Target, a YozE SAM-like domain-containing protein from Bacteroidota: MDSIVEVLNSIKQRPAMYIGRDSISCLKAFLDGWYFRNPTGVVDTDVMNKFQDWTEKKYSTKSSKSWSDILLYNSQDESKALELFFKDFDEFIDNHKLDG

Starting nanobody (VHH): EVQLVESGGGLVQPGGSLRLSCAASGFTSIYRQIAWFRQAPGKEREGVSGIFRVSGRTYYADSVKGRFTISSDNAKNTVYLQMNSLRPEDTAVYYCARASSLTPMTLDPENYKYWGKGTLVTVSS

Predicted structure:
């Protein structure tokens, strides 16, 4: 797996298989660990940085909060925040222009 | 808005080859899978092949493995289906389609939201 987006495709279908529970904090930790295992092998490393910027704008959030903390704050629940993540990420991907 | 336009269909003899093109417009993201489906008269639409353009990962229905090759030119936002060793049972309208959300690599048409109008491939027997 060389794509963060491809991994997210898999996780969305079976969260417990990949991250153990329906939790945005578990997702964040999993993605960080997955990336750091093989950072040079990832073809879309900037996608999460751009998602961070997009999330900050959408929620008018002060700097220093990660996208996972922003969504958790707005949902007040780990599982609801994970659902919100996949909804927001789909919106982001459909509307985001990527450098090519 | 998302638009998909197929081209390259036609009449070909068994054992022949055709190359289909799917020109996409109205989006620039390479993160959504694009797949080819086909529908023969009186049959349900079935998946043929798909591609996750960001990684280059491809997948195929068992019935076309080794004969069909899916590829993309991401700069042109275009996906191709090279069809070799064509058989009469490959006769169908071929559609390209784009995934609607984060979804596994699948040839289930319910996971695809945007569809082209199709291009007819006829393999004469």

The site is largely helical, with the target's V5, E6, N9, K12 and Q13 on one stretch, F86, F89, D90, I93 and D94 on another, and loop residues such as D2, D44 and L98 around them. At the start, the binder's CDR1 lies against the target's V5 and I93 and the acids D90 and D94. CDR2 faces E6, and CDR3 reaches from N9 and Q13 across to F86 and D94. Numbering runs sequentially along each chain and follows no antibody scheme. All structures and outcomes here come from computational predictions judged at the interface, and none is measured.

Trial 1, S29→Y in the binder's CDR1, ranks level with the starting design and is not kept. Serine only grazes the target's I93, and tyrosine finds no lasting partner. The binder's I30 and V54 pick up contacts with the target's G100 and D44, to no net benefit.

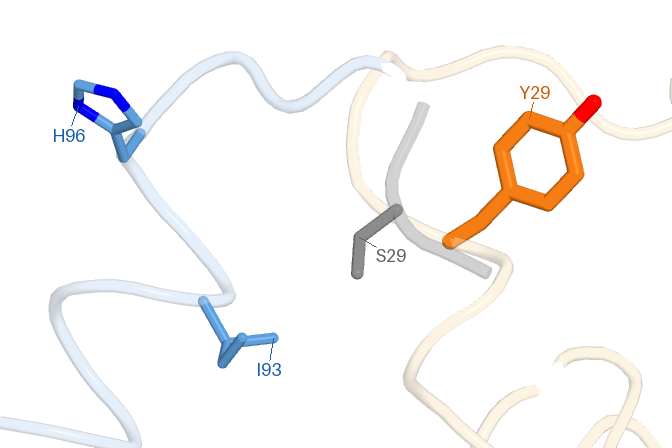
S29→Y beside the target's I93 and H96, with the old side chain gray, the new one orange and target residues blue. The close-ups each come from a single predicted structure, whose polar contacts are dashed; a bond that most other predictions lack is treated as absent in the text.

Trial 2 combines S29→I with M105→K in CDR3 and ranks lower, so both are dropped. The original residues merely brush the target's I93 and E6, respectively, yet the variant cannot be placed reliably. Such faint contacts do not explain the loss, and neither mutation can be blamed alone.

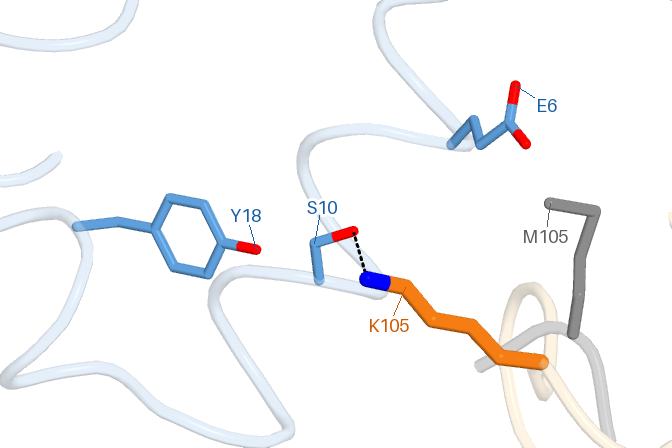
M105→K with the target's E6, S10 and Y18.

Trial 3, F52→R in CDR2, ranks lower. Phenylalanine rests against the target's V5 and E6, whereas arginine leaves the binding mode uncertain. Although an acid is close by, a charged group may be a poor cover for the greasy V5. The starting design stays.

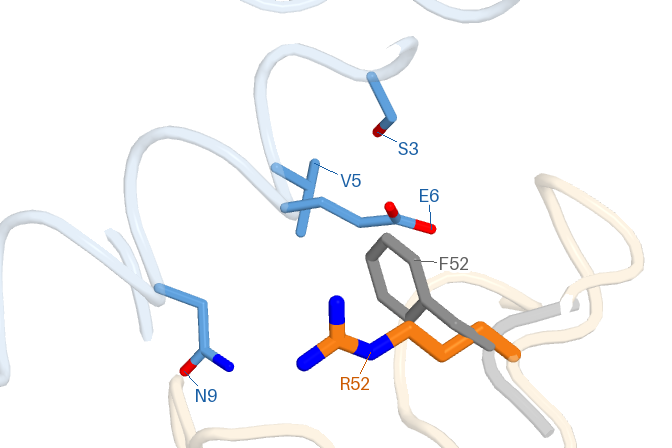
F52→R near the target's S3, V5, E6 and N9.

In trial 4, S55→N in CDR2 ranks higher and becomes the best design so far. Serine hydrogen-bonds to the target's E6. Asparagine keeps that bond and also touches and bonds to the target's D2, while the binder's V54 settles against the target's D44. The longer amide probably helps by spanning both acids.

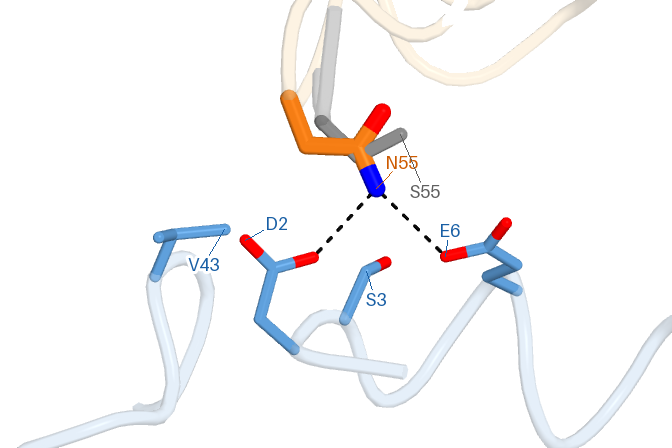
S55→N among the target's D2, S3, E6 and V43.

Trial 5, S29→A, leaves the ranking essentially unchanged and is set aside. Serine skims the target's I93, H96 and D99, and alanine sits more squarely on I93. That small nonpolar contact apparently adds little.

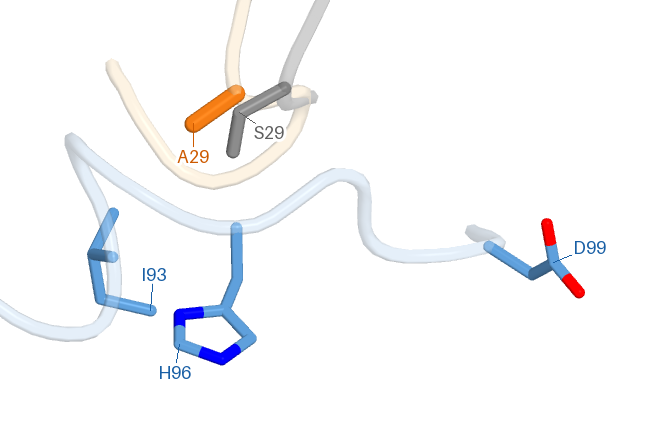
S29→A with the target's I93, H96 and D99.

With R32→F in CDR1, trial 6 ranks far lower and is discarded. Arginine forms salt bridges with the target's D90 and D94, hydrogen-bonds to the D90 backbone and leans on I93. Phenylalanine yields no dependable complex, perhaps because a broad, rigid ring fits badly where a flexible chain lay.

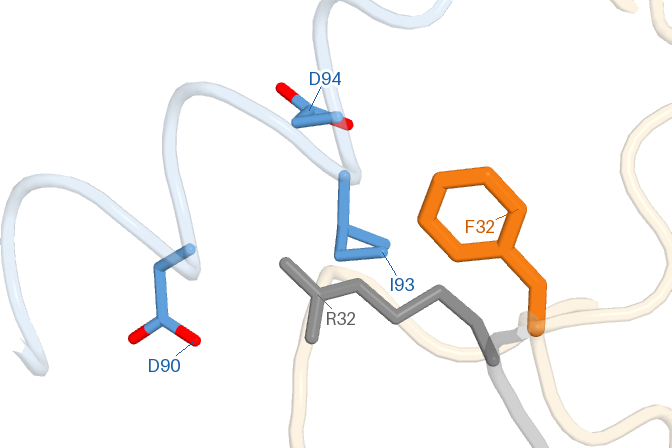
R32→F facing the target's D90, I93 and D94.

Trial 7, F27→D in CDR1, ranks about the same and is not adopted. The ring lies along the target's D94, N95, H96 and K97, while aspartate just reaches D94 and K97. Giving up that packing costs little, which suggests it is peripheral.

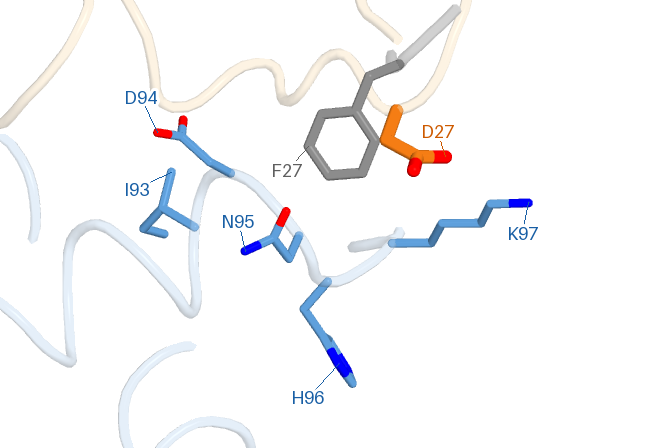
F27→D alongside the target's I93, D94, N95, H96 and K97.

Trial 8, Y31→V in CDR1, ranks far lower and is rejected. Tyrosine nestles against the target's V5, V47 and I93, and with valine the prediction no longer settles on a complex. Valine is hydrophobic, but probably too short to connect these separate parts of the target chain.

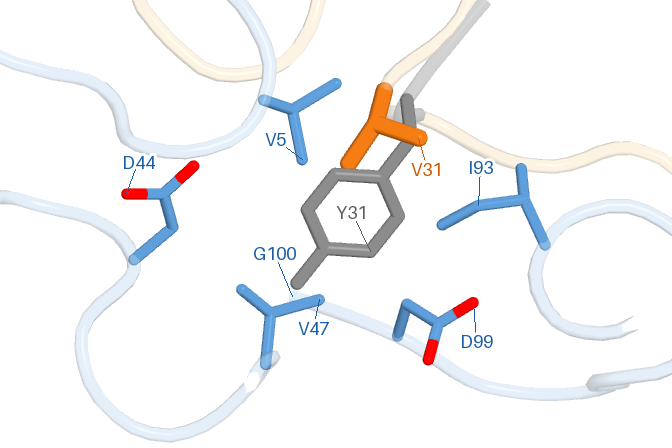
Y31→V, laid onto the earlier design's pose, with the target's V5, D44, V47, I93, D99 and G100.

P104→L in CDR3, trial 9, also ranks far lower and is dropped. Proline sits against the target's Q13, and the leucine variant has no reliable placement. Proline restricts the backbone, so its value may lie as much in shaping the loop as in that contact.

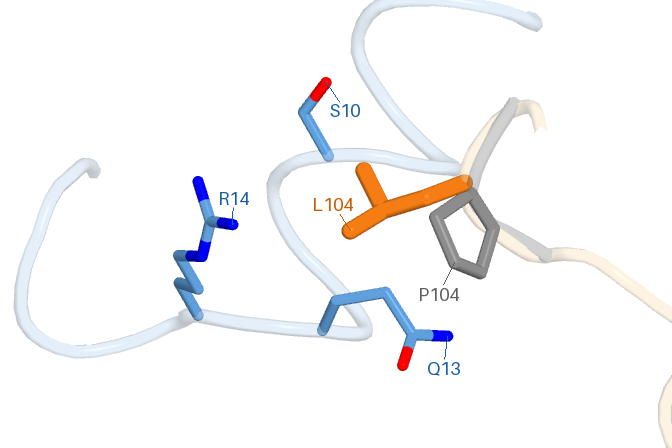
P104→L near the target's S10, Q13 and R14.

Trial 10 makes T103→H in CDR3 and ranks lower, so threonine stays. Both residues hydrogen-bond through their backbone to the target's N9, leaving the decline unexplained by the contacts.

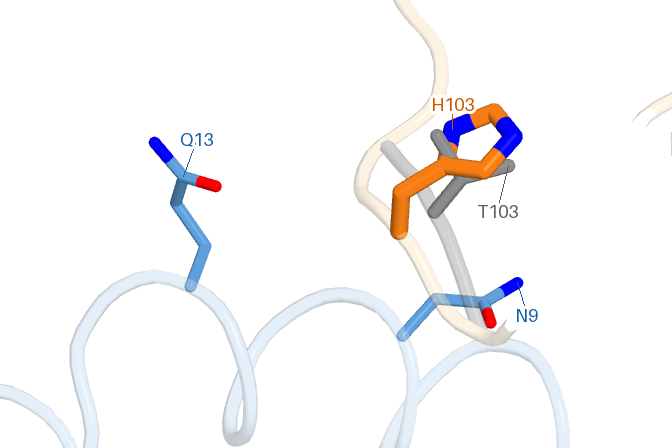
T103→H with the target's N9 and Q13.

In trial 11, V54→T in CDR2 ranks far lower and is not kept. Valine rests on the target's D44, while threonine leaves the complex poorly defined. The two have nearly the same shape, so the spot may need a nonpolar surface, though this contact alone hardly accounts for so large a drop.

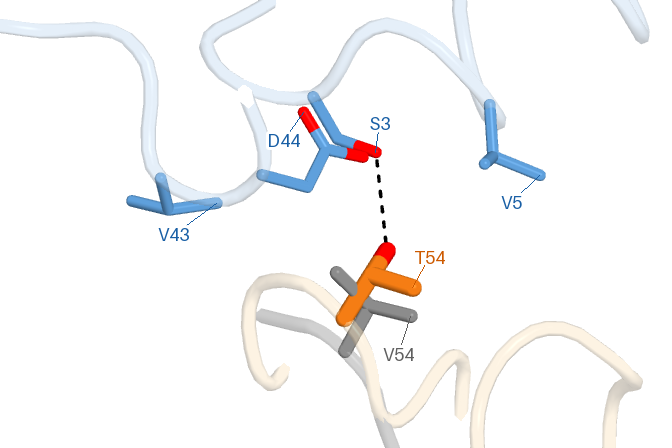
V54→T beside the target's S3, V5, V43 and D44.

Trial 12, R98→K in CDR3, ranks on a par with the best design so far, and arginine stays. Arginine makes a salt bridge with the target's D94, whereas lysine holds no consistent contact. That bridge seems dispensable here, possibly because the binder's R32 also pairs with D94.

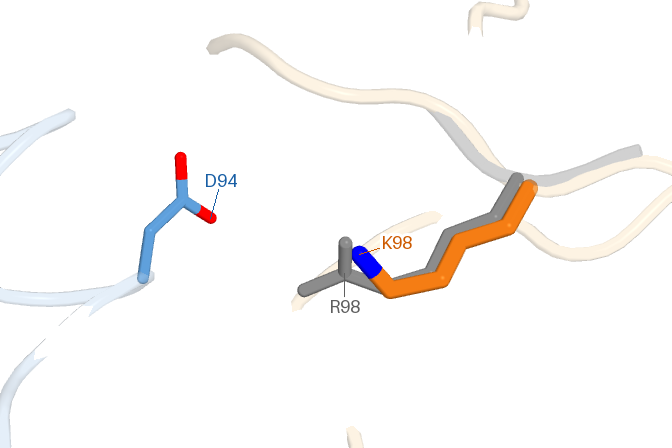
R98→K opposite the target's D94.

Trial 13 pairs Q33→D in CDR1 with M105→P in CDR3 and ranks far lower, so neither is retained. Glutamine lightly touches the target's N9 and methionine lies against E6, but the variant cannot be positioned with confidence. A new negative charge near an acidic surface or a proline distorting the loop could be responsible, and the trial cannot separate them.

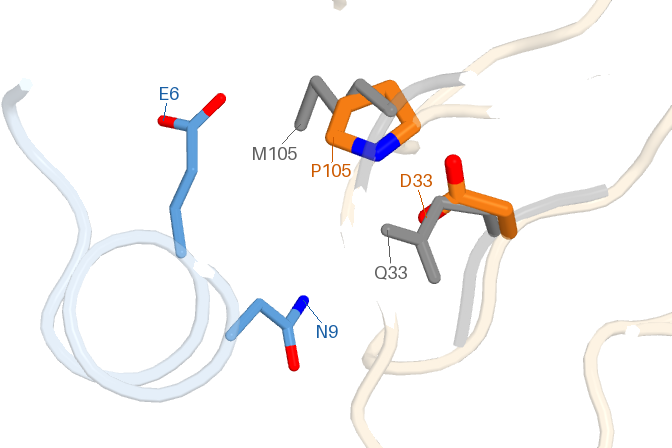
Q33→D and M105→P with the target's E6 and N9.

Trial 14, R32→V, ranks higher and is carried forward with N55. Valine gives up arginine's bonds to the target's D90 and D94 and keeps only the contact with I93. Meanwhile the binder's S100, S101 and L102 gain contacts with the target's D94, D90 and I93, respectively. A compact side chain seems to let CDR3 close in. This also suggests that phenylalanine's problem in trial 6 is bulk, since both mutations remove the salt bridges.

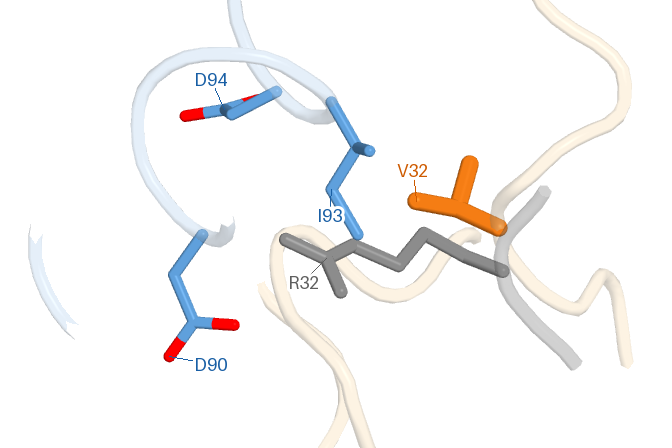
R32→V facing the target's D90, I93 and D94.

Trial 15, K113→R in CDR3, ranks lower and is dropped. Lysine forms a salt bridge with the target's D94, which arginine scarcely reaches, and the binder's S100 and Y114 lose their contacts with that acid too. The charge is unchanged, so the larger head group probably disturbs the arrangement around D94.

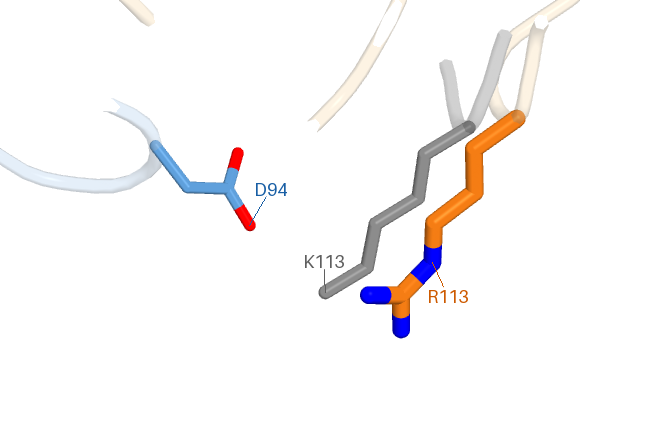
K113→R next to the target's D94.

Trial 16 combines S29→N with F52→L and ranks higher, so both join the best design so far. Where serine grazes the target's I93 and H96, asparagine hydrogen-bonds to the backbone of I93 and N95 and lies against L98. Leucine keeps phenylalanine's contact with the target's E6 but loses V5. The binder's Y31 and N55 also gain contacts with the target's L98 and S3. An amide suits exposed backbone groups, which offers a plausible explanation, but neither mutation is tested alone.

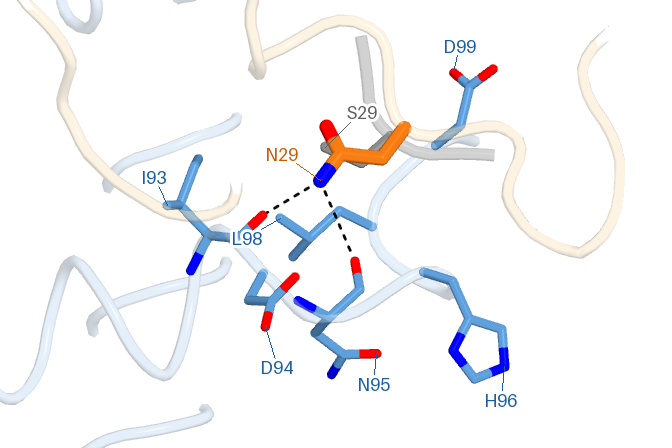
S29→N with the target's I93, D94, N95, H96, L98 and D99.

In trial 17, I30→T in CDR1 ranks higher and is kept. Isoleucine only brushes the target's D99. Threonine lies against the target's terminal G100 and hydrogen-bonds to its backbone through both side chain and main chain. A small hydroxyl-bearing residue probably suits this polar chain end better than a hydrocarbon does.

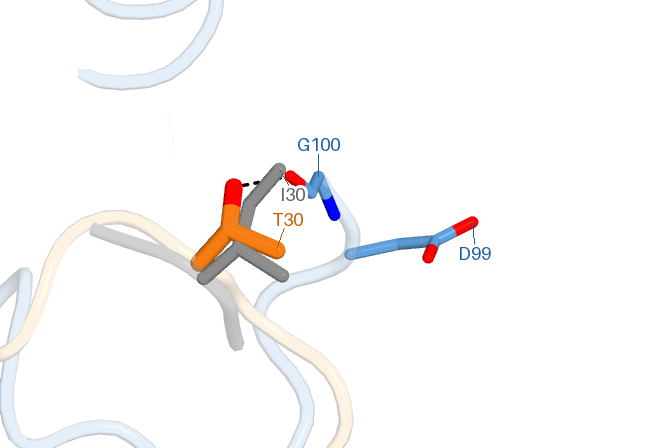
I30→T beside the target's D99 and G100.

Trial 18, L102→D in CDR3, ranks far lower and is discarded. Leucine fits among the target's L8, N9, K12, F86, F89 and I93, with its backbone bonded to K12 and D90. Aspartate gives no trustworthy placement, most likely because burying a charge in this largely hydrophobic pocket is costly.

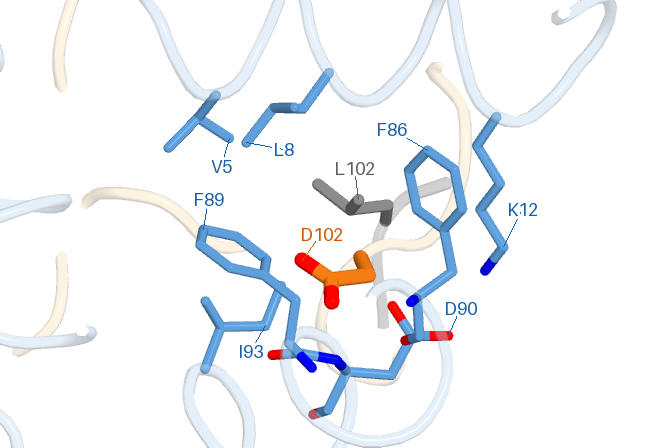
L102→D, laid onto the earlier design's pose, with the target's V5, L8, K12, F86, F89, D90 and I93.

Trial 19, R57→K in CDR2, makes no real difference to the ranking, and arginine remains. Both residues form a salt bridge with the target's E6. Lysine also rests against it, and the binder's N29 gains a contact with the target's D99. Either positive side chain appears to serve.

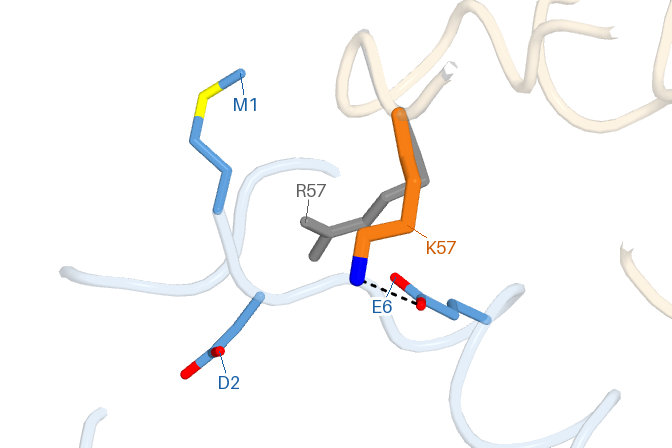
R57→K near the target's M1, D2 and E6.

The best design overall is the one from trial 17, carrying S29→N, I30→T, R32→V, F52→L and S55→N. It ranks far higher than the starting design, and its interface is predicted with confidence.

Final nanobody: EVQLVESGGGLVQPGGSLRLSCAASGFTNTYVQIAWFRQAPGKEREGVSGILRVNGRTYYADSVKGRFTISSDNAKNTVYLQMNSLRPEDTAVYYCARASSLTPMTLDPENYKYWGKGTLVTVSS

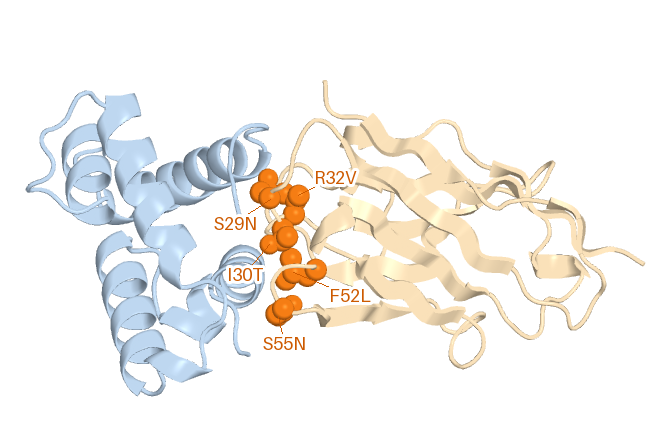
The whole final complex, with the target pale blue, the binder pale orange and the side chains that differ from the start as orange spheres.

For this target, the predictions favor a hydrophobic core held by the binder's L102, in the pocket lined by the target's L8, F86, F89 and I93, and by the binder's large aromatic Y31, across the target's V5, V47 and L98. Beside them, binder position 32 does best with a compact valine on the target's I93, even at the cost of salt bridges. The binder's V54, T103 and P104 are best left as they are.

Around that core, the predictions favor short polar side chains with specific partners. The binder's N55 spans the target's D2 and E6, and its T30 bonds to the target's G100. The binder's N29 meets the target backbone at I93 and L98, though its benefit is seen only together with L52. Among the binder's positive charges, position 113 prefers lysine for the target's D94, position 57 accepts lysine or arginine opposite the target's E6, and position 98 tolerates lysine in the design where it is tried.

The predictions argue against giving the binder a negative charge at 102, arginine at 52, a phenyl ring at 32, a small valine at 31 or a hydroxyl at 54. Acidic as the site is, the computed gains come with close fit and well-placed hydrogen bonds, and none comes from added positive charge.